# Side-chain swaps in a nanobody against a Methanospirillum endonuclease

The starting design is a 117-residue nanobody (VHH), modelled with all three CDR loops and part of its framework resting against an endonuclease from Methanospirillum.

Target sequence: MSDTPDYSTCRTSPHAARRLLQELGYTALRIVTPTLPIDIIAWKNRQDILLIKVKSMRRPLKKDRLVSEMNPLFQMAASGTCPGTIQLWIRRAAIWDRYHVMAGGFAAIKEGVHGI

Starting nanobody: EVQLVESGGGLVQPGGSLTLSCAASGFTSSPPLMAWYRQAPGKKRELVAFIFMSGNTIYMDSVKGRFTISRDNAKNSVYLQMNSLRAEDTAVYYCAAVVGGSSEFSWGQGTLVTVSS

A model of the two together, with the target as the first chain:
């Protein structure tokens, strides 16, 4: 229907992430459950599925804190049955730091459309 | 209109098994994502399992190894095989599906599973 509020009006980081994903052409379903360590499932097709944890921070996390935040995501990735790629999205005001999370480690996603 | 109809709930003893079924109608194509959720008395509705059209699955930890979600894309149906049932599995179980283009689940009416001696 009508255009949605821009990201500057979103009250929570998961709402902002979902809106960004929708603008990039993903269907984005917000998950509210204490039993999974992800906040959003997003997809374009069977092969392009994202499982995203969203966090808000005032400043960038140091590596050891970043790894600690990823621990539940490492466990999910190690299951071997995950239907897509696992990502951590950290919002600081209008900036997103995003990471691919894998069983063997993680990698920062560079800014731009390629990072999805 | 999209409709989801659950069946197969009932009373079962601890250690028993039960199969839930969900028939989905009113879809123009197979749903990309189908799921089972449950809601125990006094608790929030929680995810049990997701299944994608590809067959890939996600389970909550407490049901891994005991529950199996499956789907029949030709029938637009989703199933939940529940084995080794425990009292804490007592809940109303809801079928859910996401239609193409939607970012919201469509929900069934629920089916009650009671695990009791």

Numbering runs sequentially along each chain, without an antibody scheme. The binder's CDR2 lays Phe50, Phe52 and Ile58 across a hydrophobic patch formed by the target's Ile31, Leu36, Ile41, Ile49, Leu51 and Pro83. Pro32 and Leu33 of CDR1 join Val98 of CDR3 around target Trp43. Further along CDR3, Phe105 covers target Leu29 and Ser103 hydrogen-bonds to target Arg18.

Structures and outcomes alike come from a model's prediction of the complex, with nothing measured in a lab. Each step makes one swap in the current lead, the best design so far, and is compared with it.

## Step 1: M53I

M53I in CDR2 is predicted to be harmless but no help, so the starting design remains the current lead. Methionine and isoleucine both lean on target Arg46, which suggests that this contact accepts more than one hydrophobic shape.

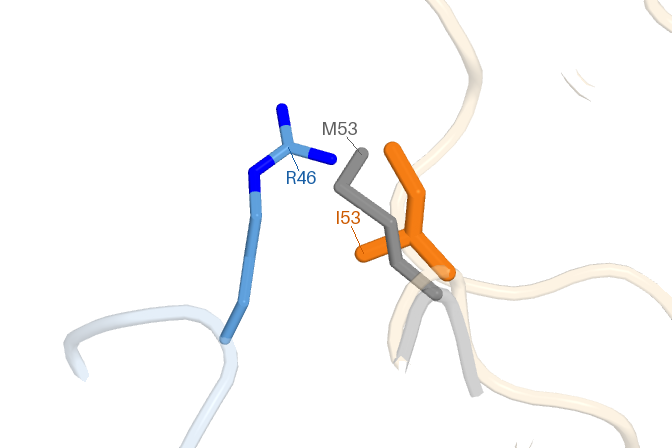
M53I beside target Arg46, with the old side chain in gray, the new one in orange and the target in blue. In every panel, a dashed line is a polar contact in that particular model; the text counts only contacts that most of the models share.

## Step 2: F52Y

With F52Y in CDR2, computed binding goes down. Phe52 sits against target Ile41, Ile49 and Pro83, whereas the tyrosine variant cannot be placed reliably. Burying a hydroxyl among nonpolar side chains is a plausible cost. Phenylalanine stays.

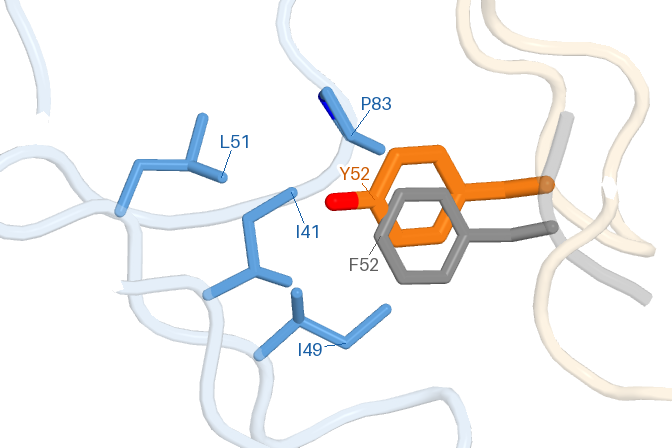
F52Y with target Ile41, Ile49, Leu51 and Pro83.

## Step 3: F52D

F52D is computed to be unfavorable and is dropped. The model finds no trustworthy pose, but aspartate would remove the ring from the same greasy patch and bring a charge that is costly to take out of water.

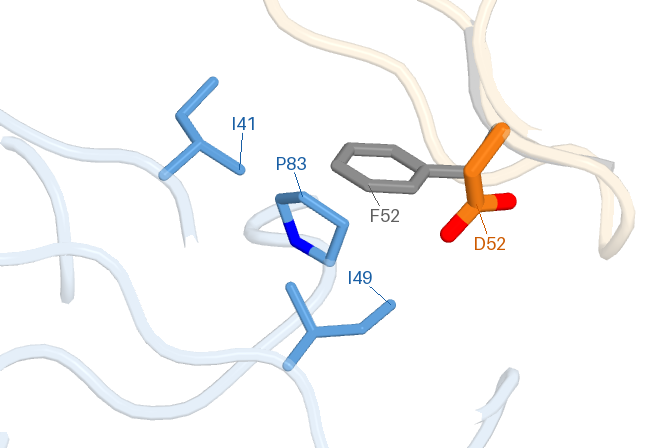
F52D laid onto the earlier design's pose, with target Ile41, Ile49 and Pro83.

## Step 4: F105S

The CDR3 swap F105S makes the nanobody less likely to bind, by the model, and is not kept. Serine is probably too small and polar to cover target Leu29 as the ring does, though the variant's placement is uncertain.

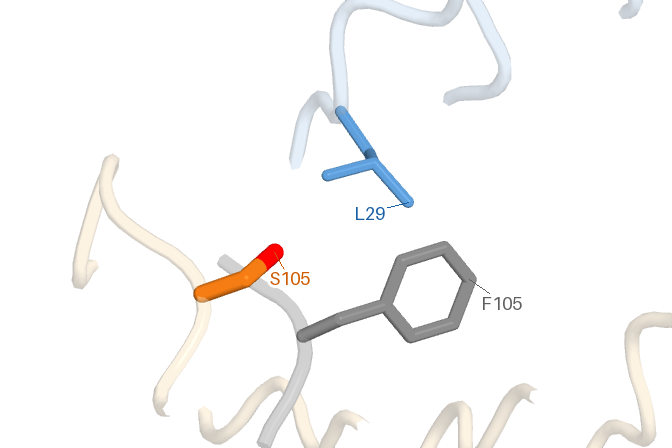
F105S next to target Leu29.

## Step 5: F50V

F50V in CDR2 is predicted to be harmful, so Phe50 remains. Its ring spans target Ile31 and Ile41. Valine is also hydrophobic but may be too short to fill that space, an inference with no dependable pose to check it against.

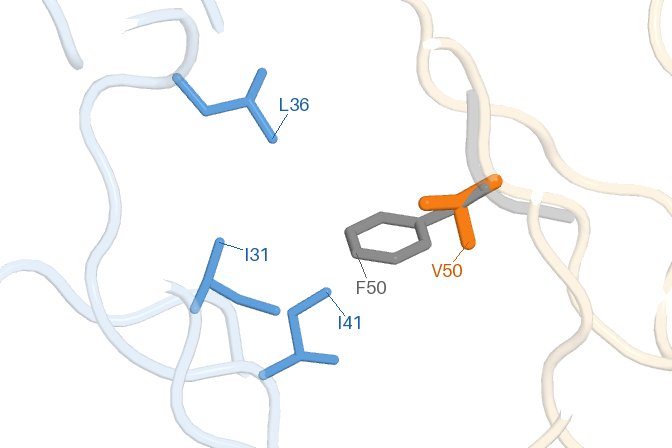
F50V superimposed on the earlier design's pose, with target Ile31, Leu36 and Ile41.

## Step 6: Y59F

Computed binding holds about level with Y59F, and the swap is not carried forward. Either ring at this CDR2 position only grazes target Leu36, so the hydroxyl appears to matter little to the interface.

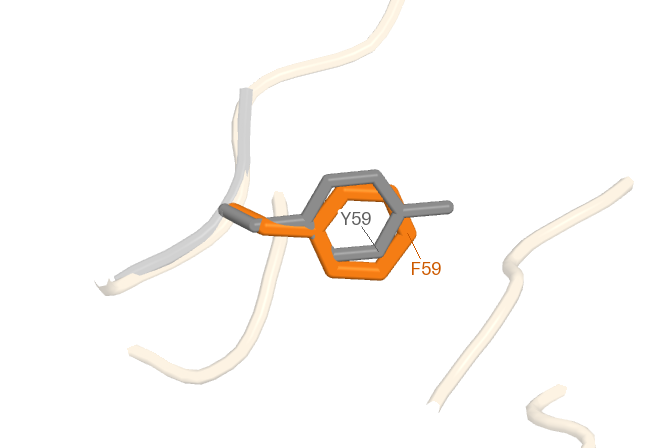
Y59F, with no target residue close enough to be drawn.

## Step 7: F50Y

The F50Y variant is predicted to bind more weakly and is set aside. Its docking is unresolved. Tyrosine preserves the ring that meets target Ile31 and Ile41, but those side chains offer a hydroxyl no partner. Taken with valine, this suggests that both size and nonpolar character matter here.

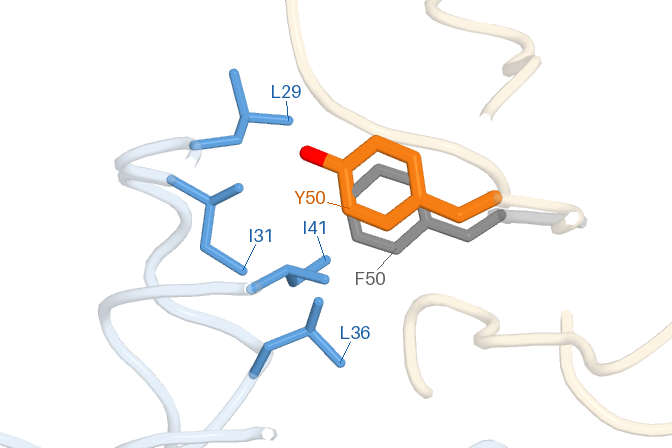
F50Y among target Leu29, Ile31, Leu36 and Ile41.

## Step 8: S102W

S102W in CDR3 lowers computed binding, leaving the current lead as it is. Serine only brushes target Thr27. A bulky indole might crowd this edge or disturb the loop, but the predicted complex is too uncertain to say.

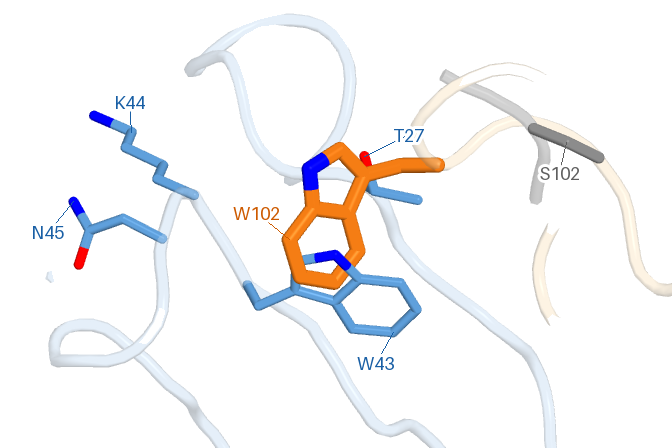
S102W laid onto the earlier design's pose, with target Thr27, Trp43, Lys44 and Asn45.

## Step 9: T57A

T57A in CDR2 is computed to be neutral and is not adopted. Threonine lightly touches target Thr81 and Pro83, while alanine keeps only the touch on Thr81. Binder Ser54 also slips away from target Arg46, apparently at little cost.

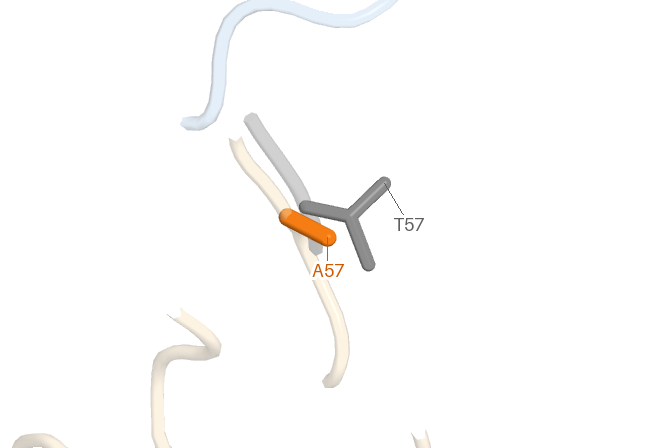
T57A, with no target residue near enough to appear.

## Step 10: S54D

By the model, S54D in CDR2 makes binding less likely, and serine stays. Ser54 lies against target Arg46, so a salt bridge might seem within reach, yet the variant has no convincing pose. An opposite charge nearby may be of little use without the room and geometry to pair with it.

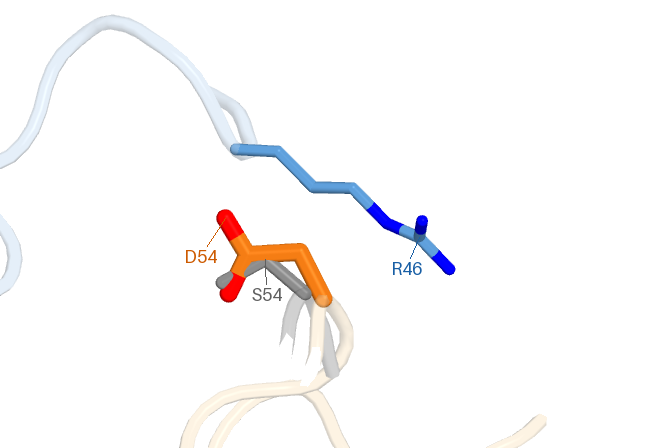
S54D overlaid on the earlier design's pose, beside target Arg46.

## Step 11: F52M

F52M is predicted to be harmful and is discarded. Methionine is nonpolar enough for target Ile41, Ile49 and Pro83, but the model cannot seat this variant with confidence. A flexible chain may be a poor substitute for a broad, rigid ring.

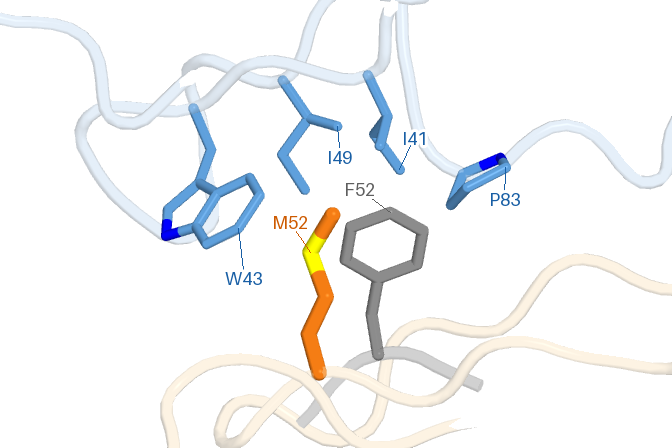
F52M with target Ile41, Trp43, Ile49 and Pro83.

## Step 12: F105I

Computed binding falls with F105I, so Phe105 is retained. There is no reliable pose to interpret. Still, isoleucine keeps the hydrophobicity that serine lacks, which hints that the contact with target Leu29 also depends on the ring's reach or shape.

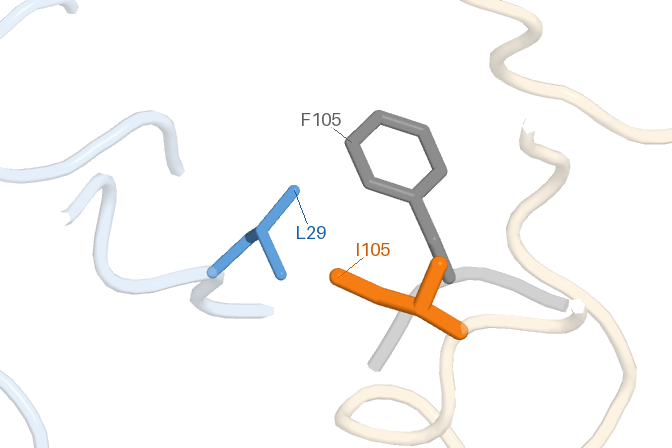
F105I next to target Leu29.

## Step 13: S103Q

S103Q in CDR3 leaves predicted binding about the same and is not taken up. Serine's hydrogen bond to target Arg18 goes. Glutamine instead lies along target Gln22, Thr27 and Ala28 and hydrogen-bonds to the Ala28 backbone. The trade seems to be even, so a wider footprint need not mean a better design.

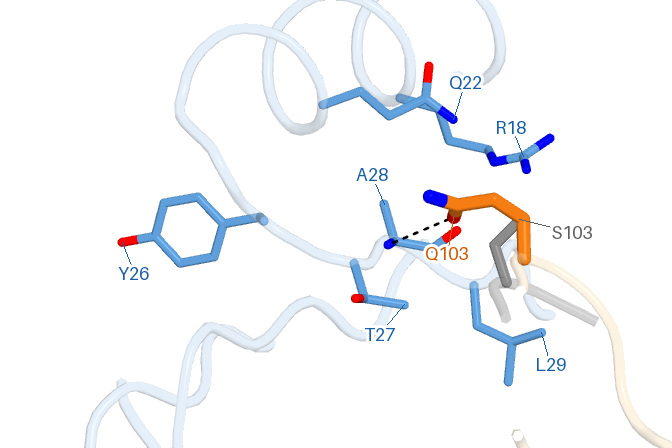
S103Q with target Arg18, Gln22, Tyr26, Thr27, Ala28 and Leu29.

## Step 14: P32F

With P32F in CDR1, computed binding goes up sharply, and this variant becomes the current lead. Proline meets only target Trp43, while phenylalanine keeps that contact and extends to target Ile49. The larger ring probably covers hydrophobic surface that proline cannot reach.

The surrounding interface shifts too. Binder Leu47 gains a hydrogen bond from its backbone to target Thr33, binder Asn56 gains one to the backbone of target Thr81, and binder Phe50 reaches target Leu36. Meanwhile, the binder's Leu33, Phe52 and Ser54 ease off target Trp43, Ile49 and Arg46, respectively. Some of the benefit may come from this reseating.

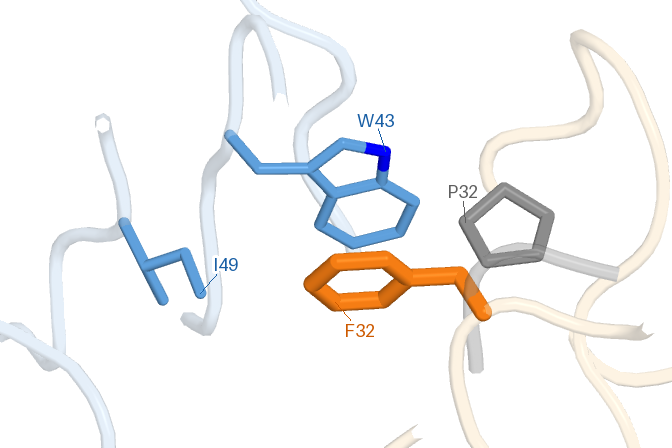
P32F with target Trp43 and Ile49.

## Step 15: F52L

F52L is computed to be strongly unfavorable and is rejected. In the current lead, Phe52 contacts target Ile41 and Pro83, but leucine holds only Pro83. The hydrogen bonds and the Phe50 contact gained in the previous step also disappear.

Binder Phe32, Leu33 and Ile58 pick up target Arg46, Ile41 and Leu51, respectively, without making up the loss. Together with tyrosine, aspartate and methionine, leucine points to a site that prefers a large, flat, wholly nonpolar side chain.

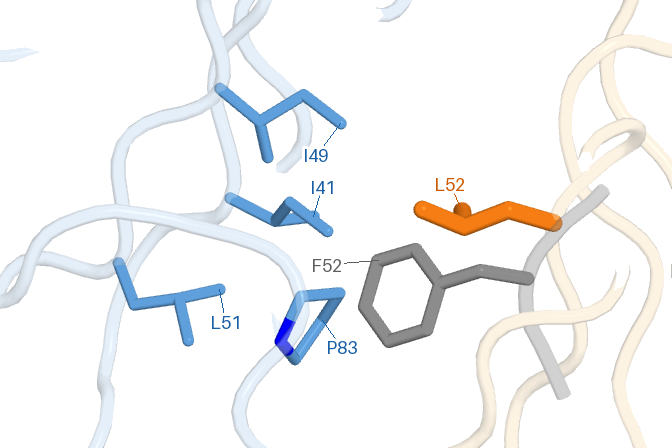
F52L with target Ile41, Ile49, Leu51 and Pro83.

## Step 16: I58W

The CDR2 swap I58W is predicted to be helpful and joins P32F in the current lead. Before the swap, isoleucine rests on target Leu36 and Met76. Tryptophan lies on target Thr35 and Leu36, and its broad face plausibly covers that loop better.

Elsewhere, binder Phe32 reaches target Arg46, framework Glu46 meets target Pro34, and binder Phe52 regains target Ile49. Binder Phe50 loses target Ile31, and the hydrogen bonds from binder Asn56 and Thr57 to target Thr81 go. The added packing seems to outweigh these losses.

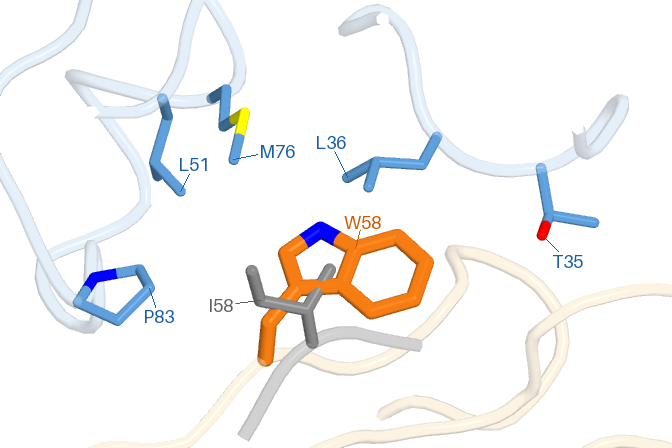
I58W with target Thr35, Leu36, Leu51, Met76 and Pro83.

## Step 17: F105L

With F105L, the nanobody is predicted to bind more weakly, so phenylalanine stays. The ring now bridges target Leu29 and Ile31, while leucine touches Leu29 alone. As with serine and isoleucine, a smaller side chain appears to leave this surface poorly covered.

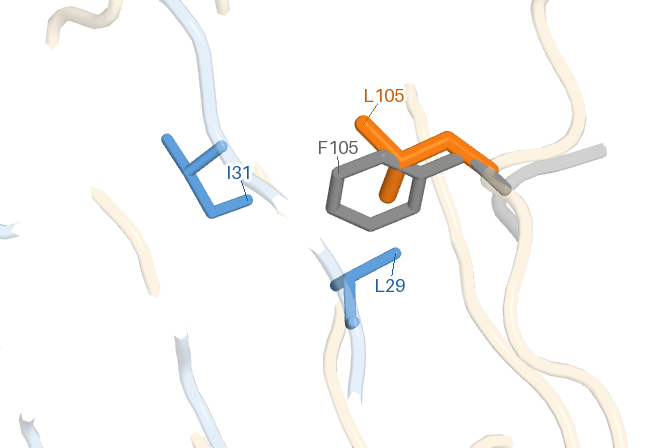
F105L with target Leu29 and Ile31.

## Step 18: S54G

S54G is computed to be favorable and is carried forward. Serine and glycine both merely skim target Arg46, so the local contacts do not explain the gain. Over in CDR3, the Ser103 backbone adds a hydrogen bond to target Arg18. Glycine may let CDR2 relax in a way that serine and aspartate do not, but that is conjecture.

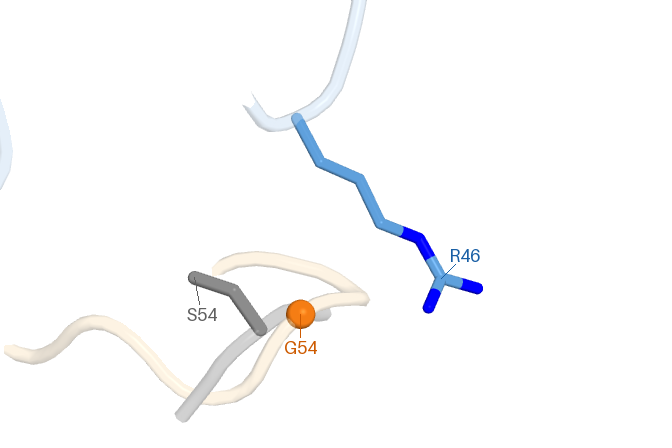
S54G beside target Arg46.

## The final design: P32F, S54G and I58W

The best design overall carries P32F, S54G and I58W. By the model, it is far more likely to bind than the start, and its interface is predicted with confidence.

Final nanobody: EVQLVESGGGLVQPGGSLTLSCAASGFTSSPFLMAWYRQAPGKKRELVAFIFMGGNTWYMDSVKGRFTISRDNAKNSVYLQMNSLRAEDTAVYYCAAVVGGSSEFSWGQGTLVTVSS

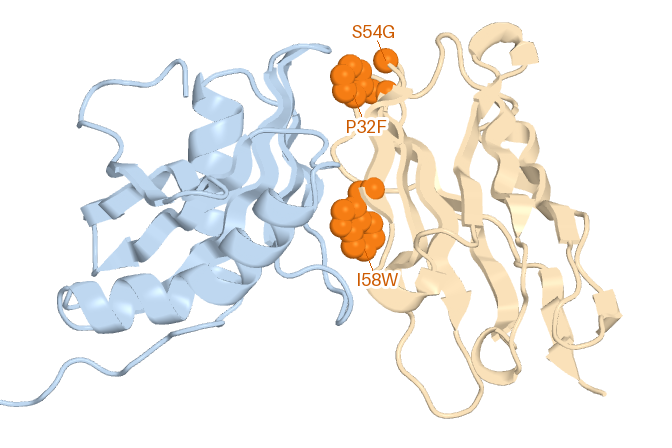
The whole final complex, with the target in pale blue, the binder in pale orange and the side chains that differ from the start as orange spheres.

## What this target wants from a binder

The predictions favor aromatic side chains spread over the target's hydrophobic strands and neighboring loops. In the final design, binder Phe50 and Phe52 share target Ile41 and Pro83, with Phe52 also reaching Trp43 and Ile49, while binder Phe105 covers target Leu29 and Ile31. Phenylalanine is preferred over every alternative tried at these positions. Large rings are also favored at binder position 32, where phenylalanine ends up against target Trp43, Asn45 and Arg46, and at 58, where tryptophan lies on target Thr35, Leu36 and Pro83.

Modelled hydrogen bonds surround this core, from the binder's Leu47 backbone to target Thr33 and Thr35, from its Asn56 to the backbone of target Pro83, and from its Ser103 to target Arg18. Binder position 54 does best with glycine among the residues tried, and positions 53, 57, 59 and 103 each tolerate the one swap tested in the starting design.

The predictions argue against shrinking the binder's rings at 50, 52 and 105, even to other hydrophobic residues, and against adding a hydroxyl at 50 or 52. They also disfavor tryptophan at 102 and aspartate at 52 or 54, even though 54 sits beside a target arginine.